# Recognition of a ficolin-1-like protein by a minibinder

The surface that the binder covers on this ficolin-1-like protein from the clam Ruditapes philippinarum is built from β-strands, with short helical stretches and loops around them. It presents exposed backbone, aromatic and aliphatic side chains, and scattered charges. The 81-residue minibinder meets it with two helices, a long loop and a C-terminal strand.

Target sequence: MDHAINYAIRPYKRAVSDCKEILDEYPEAESGFYEIELWKSRKILIVNCDMDTDGGGWTIFHRRFDGSIEFYRNFTEYENGFGNAGGELWLGLKYIQELADQSHSEVRLDIENYNNDTAYETFQEFKLIDGMNYKLNIGLRDLST

Starting binder: MKFRYYLLFIILFALIIIYANKKGLSPKEALEETREEIESYRYLFKSDEDYEEFIKELEEEIKNYDPNKPPGGVDYEIELR

In silico complex, binder last:
Amino acid sequence: MDHAINYAIRPYKRAVSDCKEILDEYPEAESGFYEIELWKSRKILIVNCDMDTDGGGWTIFHRRFDGSIEFYRNFTEYENGFGNAGGELWLGLKYIQELADQSHSEVRLDIENYNNDTAYETFQEFKLIDGMNYKLNIGLRDLST
Amino acid sequence: MKFRYYLLFIILFALIIIYANKKGLSPKEALEETREEIESYRYLFKSDEDYEEFIKELEEEIKNYDPNKPPGGVDYEIELR
Repeated sequence: MDHAINYAIRPYKRAVSDCKEILDEYPEAESGFYEIELWKSRKILIVNCDMDTDGGGWTIFHRRFDGSIEFYRNFTEYENGFGNAGGELWLGLKYIQELADQSHSEVRLDIENYNNDTAYETFQEFKLIDGMNYKLNIGLRDLST
Repeated sequence: MKFRYYLLFIILFALIIIYANKKGLSPKEALEETREEIESYRYLFKSDEDYEEFIKELEEEIKNYDPNKPPGGVDYEIELR
């Protein structure tokens, strides 16, 4: 991880809980790595924030682009996450679920094929419901290429 | 498969593999055990033809499961706001 964590040490201010909150508090925030503290678990994570795309405030939770990370993992690893914020990763089912529960989560997918053709799509109301069964709940498509 | 279903494809594929690992099943066995749940997402498809094409491609990706390749053969990023 080559980027410095972009936050200031403060006496007792509550930590921000996702990339949208970071951008709301710091409108000049740039894309990069940030420390967040989740509401329910109080878990502290280093996340990669996209502050540029479509108005910014996106918290990245899954990427595949170079084959550097093994994705044949056990359930515990999928619950807790693996990879790293600057590369390929799976953030973790329990943290993805908690992030989605903190807001009216909009989810965005960006793809690129081997010809560098790109596309994107967004959905509303992304959640993983039913506790530790992590059942997908997803609303209507919003935007797409 | 149409681009509009790639997010569903990637997420459902991941959840099937996660279920397989949780239960000690092969990916194919996990797909068979989760078919009814997958059917419950049919409302996200514009037509029965789109759904059937999606399921056929999901079955093929599971049949040829390679953990070193991304599902659908694309580079991708998924994010929340």

None of these binders has been made or assayed, and every structure and binding effect is a prediction. Each mutant carries replacements in the binder and is compared with the parent sequence, meaning the best design up to that point.

## The terminal strand and the second helix

As a result of E to R at position 79 and L to Q at position 80, much of the predicted affinity toward the target is lost. In the parent, E79 forms a salt bridge with the target's R108, and L80 rests among the target's F61, A100, V107 and F126. The mutant cannot be placed on the target with confidence, so its contacts are unknown. Setting arginine beside arginine and a polar amide in a nonpolar pocket could both be costly, but their effects cannot be separated.

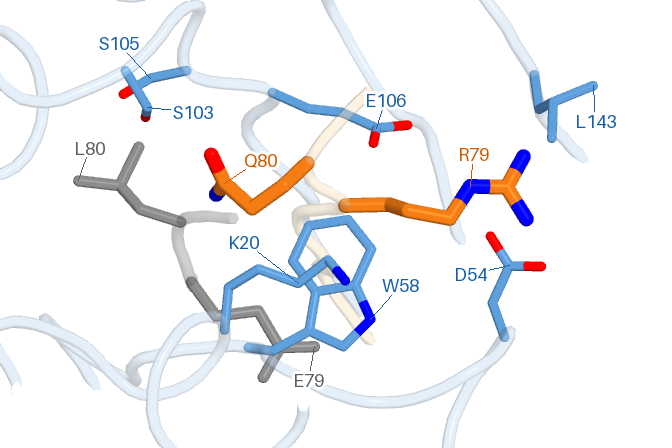
E to R at position 79 and L to Q at position 80, laid onto the parent's pose, with old side chains in gray, new ones in orange and target residues, including W58, S105 and E106, in blue. Throughout, dashed lines are the polar contacts of just the one model drawn; the description keeps to bonds found in a majority of the models.

For the binder carrying Y to F at position 41 and D to S at position 75, the predicted association is disfavored relative to the parent sequence. Without its hydroxyl, residue 41 gives up a hydrogen bond to the backbone of target L136, though the ring lies against both L136 and I138. S75 keeps the aspartate's contact with target F65 and its backbone pairing with E112. The missing hydrogen bond is the visible loss, but either replacement could be responsible.

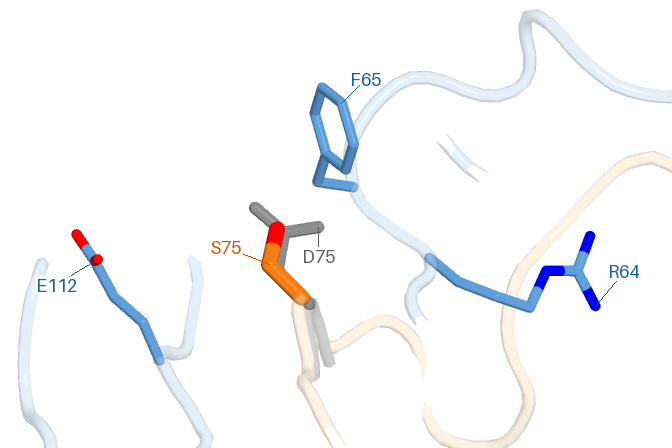
D to S at position 75, with target R64, F65 and E112.

## The two ends of the first helix

Following F to L at position 3, the binder is predicted to bind about as strongly as before. Phenylalanine covers the target's I111 and A119, whereas the smaller leucine reaches only A119. The ring's extra reach appears to matter little, and the starting design remains the parent.

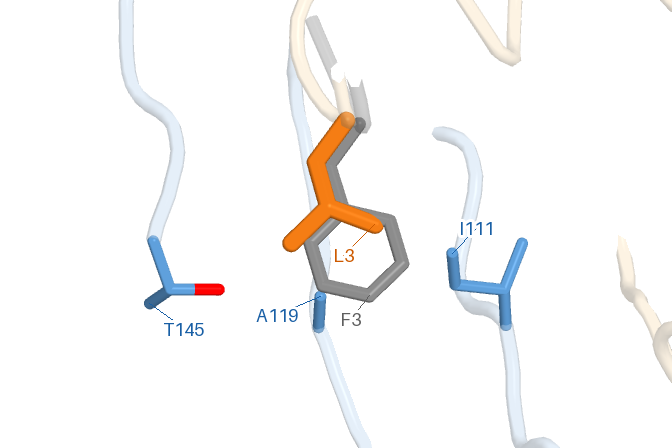
F to L at position 3, with target I111, A119 and T145.

For the mutant with N to Q at position 21, the modelled interface binds better. Both amides hydrogen-bond to the backbone of target R73 and touch N74. Glutamine, longer by a methylene group, also lies against R73, which may give a closer fit to this loop. This mutant becomes the parent sequence.

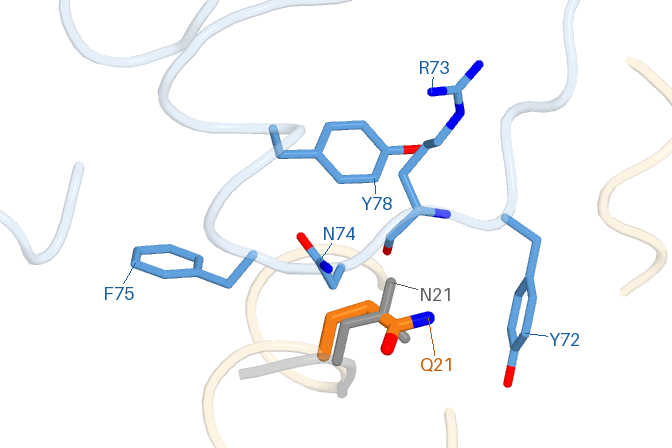
N to Q at position 21, with target Y72, R73, N74, F75 and Y78.

Our model suggests that Q to A at position 21 does not appreciably affect recognition of the target. Alanine loses both the hydrogen bond and the packing at target R73, and instead touches N74 and F75. The hydrogen bond therefore seems dispensable, and contact with R73 cannot be the only way to improve on asparagine. The parent keeps Q21.

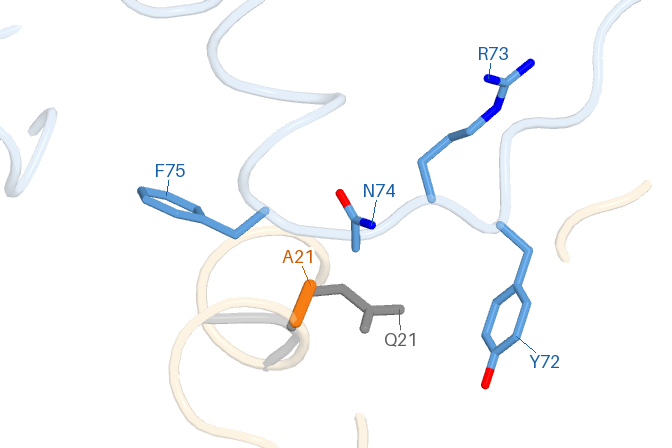
Q to A at position 21, with target Y72, R73, N74 and F75.

## Along the first helix and the long loop

One would expect the mutant with I to L at position 11 and G to L at position 72 to bind the target more tightly than the parent sequence. Residue 11 touches target F126 and L136 before and after, and residue 72 has no lasting contact in either form, so the contacts do not explain the gain. Leucine generally suits a helix better than isoleucine does, and replacing glycine can stiffen a loop, but neither effect is isolated here. Both replacements are carried forward.

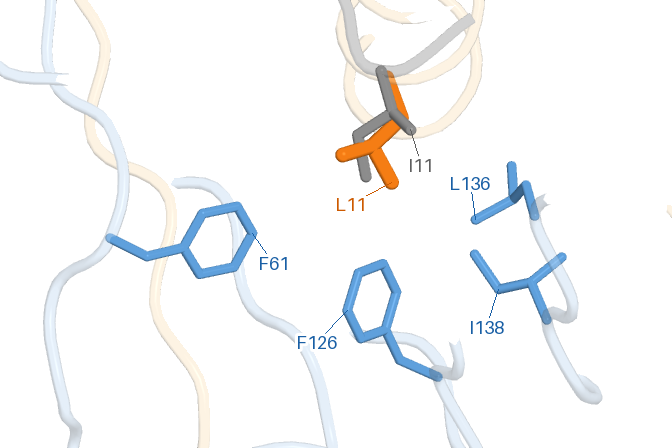
I to L at position 11, with target F61, F126, L136 and I138.

As a result of R to N at position 4, predicted affinity is neither gained nor lost. Asparagine removes a positive charge near the target's R141 while preserving the backbone hydrogen bond to it, and binder Y6 gains a backbone hydrogen bond to target E121. The repulsion is probably weak, as it often is between flexible side chains that water can reach. R4 stays.

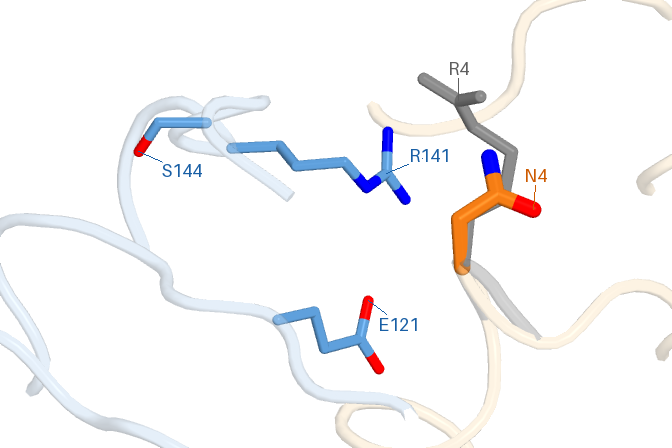
R to N at position 4, with target E121, R141 and S144.

For the binder carrying I to K at position 18 and P to Y at position 67, the computed association is strongly disfavored relative to the parent. I18 sits in a cluster formed by target F75, Y78, W90 and L93. Lysine hydrogen-bonds to the backbone of target N133 but no longer touches Y78 or W90, and binder Q21 loses its bond to R73. Y67 reproduces proline's contacts with target R64 and Y72. A charge in the hydrophobic cluster is the likelier cause, although removing proline could also unsettle the loop.

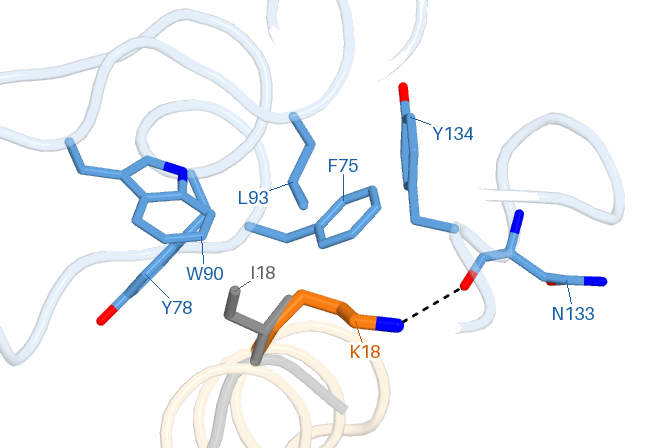
I to K at position 18, with target F75, Y78, W90, L93, N133 and Y134.

Following L to M at position 11, the binder is expected to hold the target as strongly as before. Methionine stays against target F126 and trades L136 for F61. Elsewhere, binder F3 and L7 add packing while K22 loses a hydrogen bond to target N133. One nonpolar contact seems able to substitute for another here, and L11 is retained.

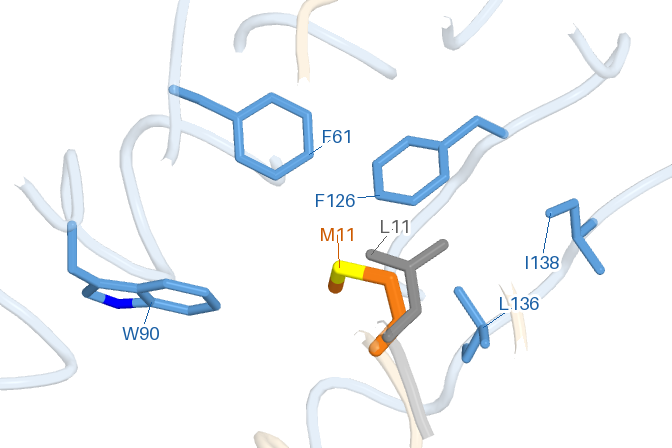
L to M at position 11, with target F61, W90, F126, L136 and I138.

## The terminal strand and outlying positions

For the mutant with Y to W at position 5 and L to P at position 80, the predicted interface binds far worse. Residue 5, which only grazed the target, gains a backbone hydrogen bond to its E121. Proline keeps a backbone bond to target T59 and touches F61, but withdraws from A100, V107 and F126. Binder E79 also loses its salt bridge, L11 its contact with target F126, and Q21 its hydrogen bond. Proline is short and pairs poorly in strands, making it the more plausible culprit, though W5 is not cleared.

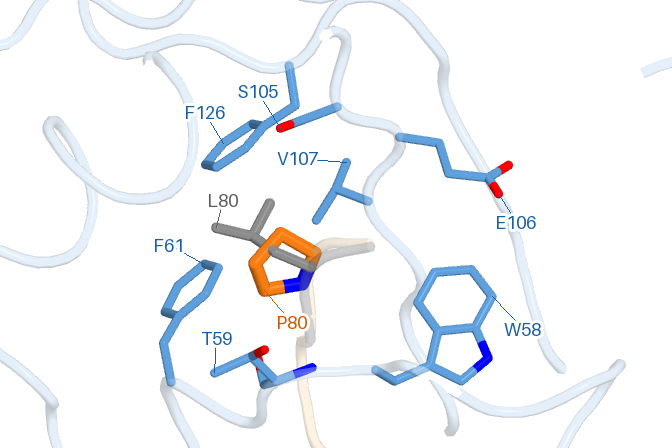
L to P at position 80, with target T59, F61, V107 and F126.

Our model suggests that L to M at position 44 together with K to E at position 69 leaves recognition essentially unaffected. Methionine keeps leucine's contact with target F123 and extends to I138. Residue 69 only brushes target R64 with either charge, which may be why the reversal brings no evident reward. Neither replacement is kept.

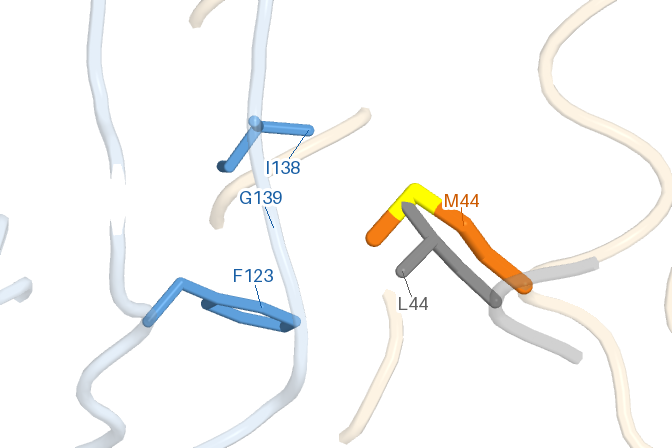
L to M at position 44, with target F123, I138 and G139.

One would expect the mutant with L to M at position 80 to bind just as tightly as the parent. Methionine preserves the backbone bond to target T59 and the contacts with F61, A100 and F126, exchanging V107 for I96 and L99. Taken with the glutamine and proline mutants, this suggests that the pocket accepts a sizeable nonpolar chain without demanding one exact shape. L80 remains.

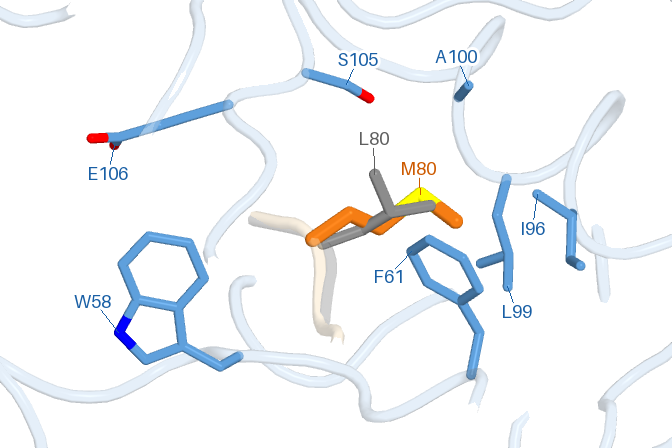
L to M at position 80, with target F61, I96, L99 and A100.

As a result of E to F at position 79, computed affinity is essentially neither gained nor lost. Glutamate pairs with target R108 but also lies near the acidic D50 and D110. Phenylalanine gives up both attraction and repulsion, spreading over target D50, W58, I60, R108 and D110 with the backbone pairing intact. These changes may offset one another, and the parent keeps E79.

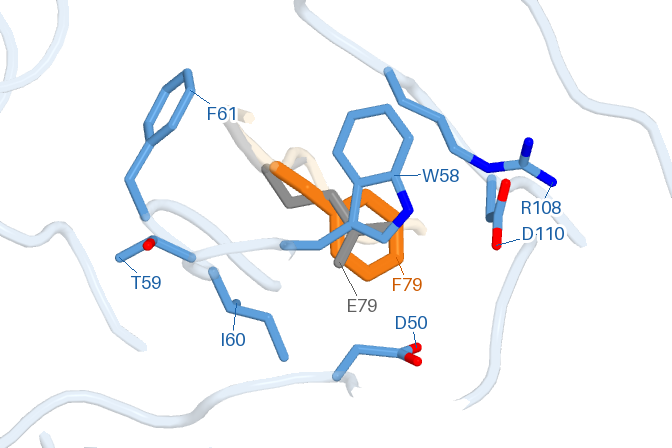
E to F at position 79, with target D50, W58, I60, R108 and D110.

For the binder carrying Y to F at position 41 and I to V at position 78, the predicted association is on par with the parent, which stays unchanged. Valine, also β-branched, maintains backbone pairing and packing with target F61 and H62 but falls short of L109. F41 again loses the hydrogen bond to target L136 and adds contact with I138. That bond thus appears inessential, shifting suspicion for the earlier loss toward D to S at position 75, although the parent and the accompanying replacement both differ.

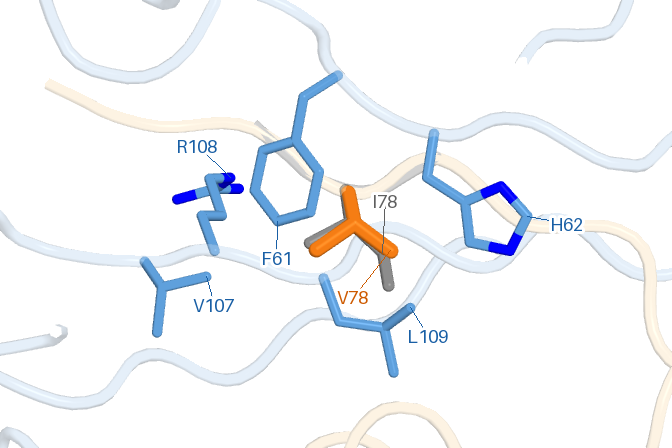
I to V at position 78, with target F61, H62 and L109.

## The paired strands from both sides

Following L to V at position 11 and E to D at position 79, the binder is modelled to bind about as strongly as before. Valine touches target L136 but not F126. Aspartate keeps its backbone pairing with target R108 and remains near D50 and D110, yet loses the salt bridge. Since no penalty emerges even with the repulsion still present, the bridge probably contributes little. Neither replacement is adopted.

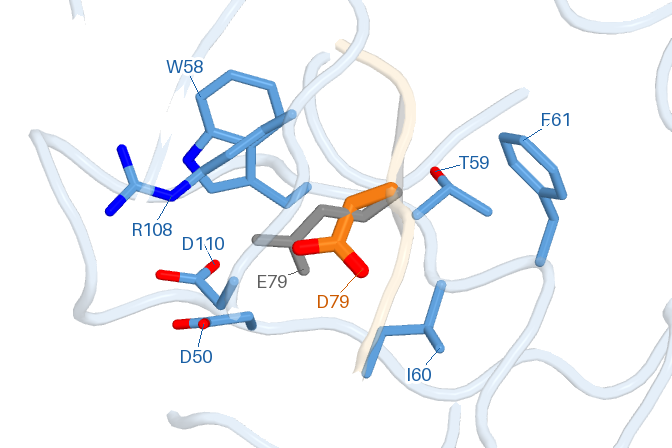
E to D at position 79, with target D50, W58, I60, R108 and D110.

For the mutant with L to Y at position 7, the modelled interface binds much worse. Leucine nestles across two target strands, touching V107, R108 and L109 on one and E121, T122 and F123 on the other. Tyrosine retains only L109, E121 and F123, and binder L11 loses contact with target F126. The long, rigid ring and its hydroxyl presumably fit this site poorly and disturb the seating of the helix. As the sole replacement, it accounts for the loss.

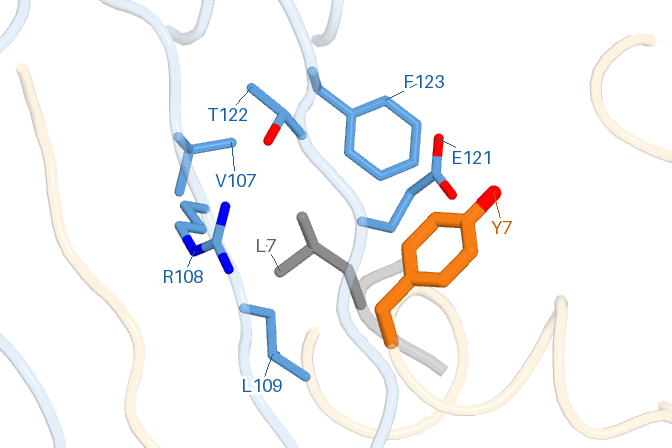
L to Y at position 7, with target V107, R108, L109, E121, T122 and F123.

Our model suggests that K to Y at position 69 with E to Q at position 79 has no clear effect on recognition. Tyrosine, like lysine, only skims target R64. Glutamine gives up the salt bridge but hydrogen-bonds to target D110, keeping the packing on W58, I60 and R108 and the backbone pairing. Position 79 again appears to manage without a negative charge, and the parent stands.

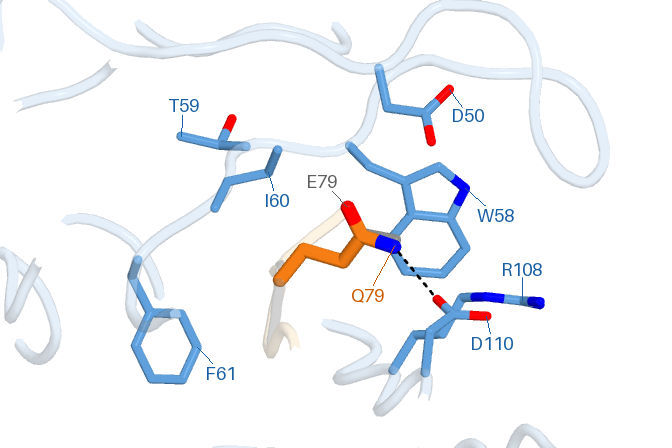
E to Q at position 79, with target D50, W58, I60, R108 and D110.

## The interface as a whole

The best design overall carries I to L at position 11, N to Q at position 21 and G to L at position 72. It is predicted to bind far better than the starting binder, with a confidently modelled interface.

Final binder: MKFRYYLLFILLFALIIIYAQKKGLSPKEALEETREEIESYRYLFKSDEDYEEFIKELEEEIKNYDPNKPPLGVDYEIELR

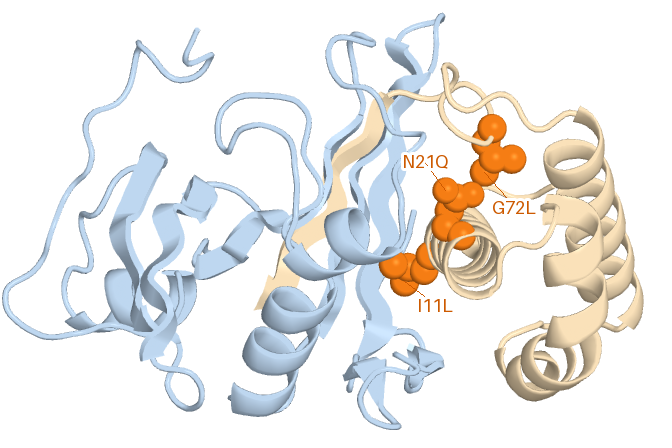
The final complex, with the target in pale blue, the binder in pale orange and the side chains that differ from the start as orange spheres.

The predictions favor a binder whose strand, at positions 75 to 81, pairs with target backbone on both sides, along T59 to R64 and E106 to E112, while a helix covers the neighboring hydrophobic surface. Binder Y76, E77 and R81 add hydrogen bonds and salt bridges, although they are never varied.

Nonpolar fit appears to matter most. The models favor leucine at binder position 7, leucine or methionine at 80 and, less certainly, isoleucine at 18. Position 11 accepts leucine, methionine or valine, and position 78 isoleucine or valine. Glutamine or alanine serves at 21, and leucine at 72 is supported only jointly with L11. Positions 3, 4, 44 and 69 tolerate the alternatives tried, and 79 accepts acidic, amide or aromatic side chains.

The clearest replacement to avoid is tyrosine at binder position 7. Lysine at 18, glutamine or proline at 80, arginine at 79 and serine at 75 are also suspect, though each is predicted to weaken binding only as part of a pair.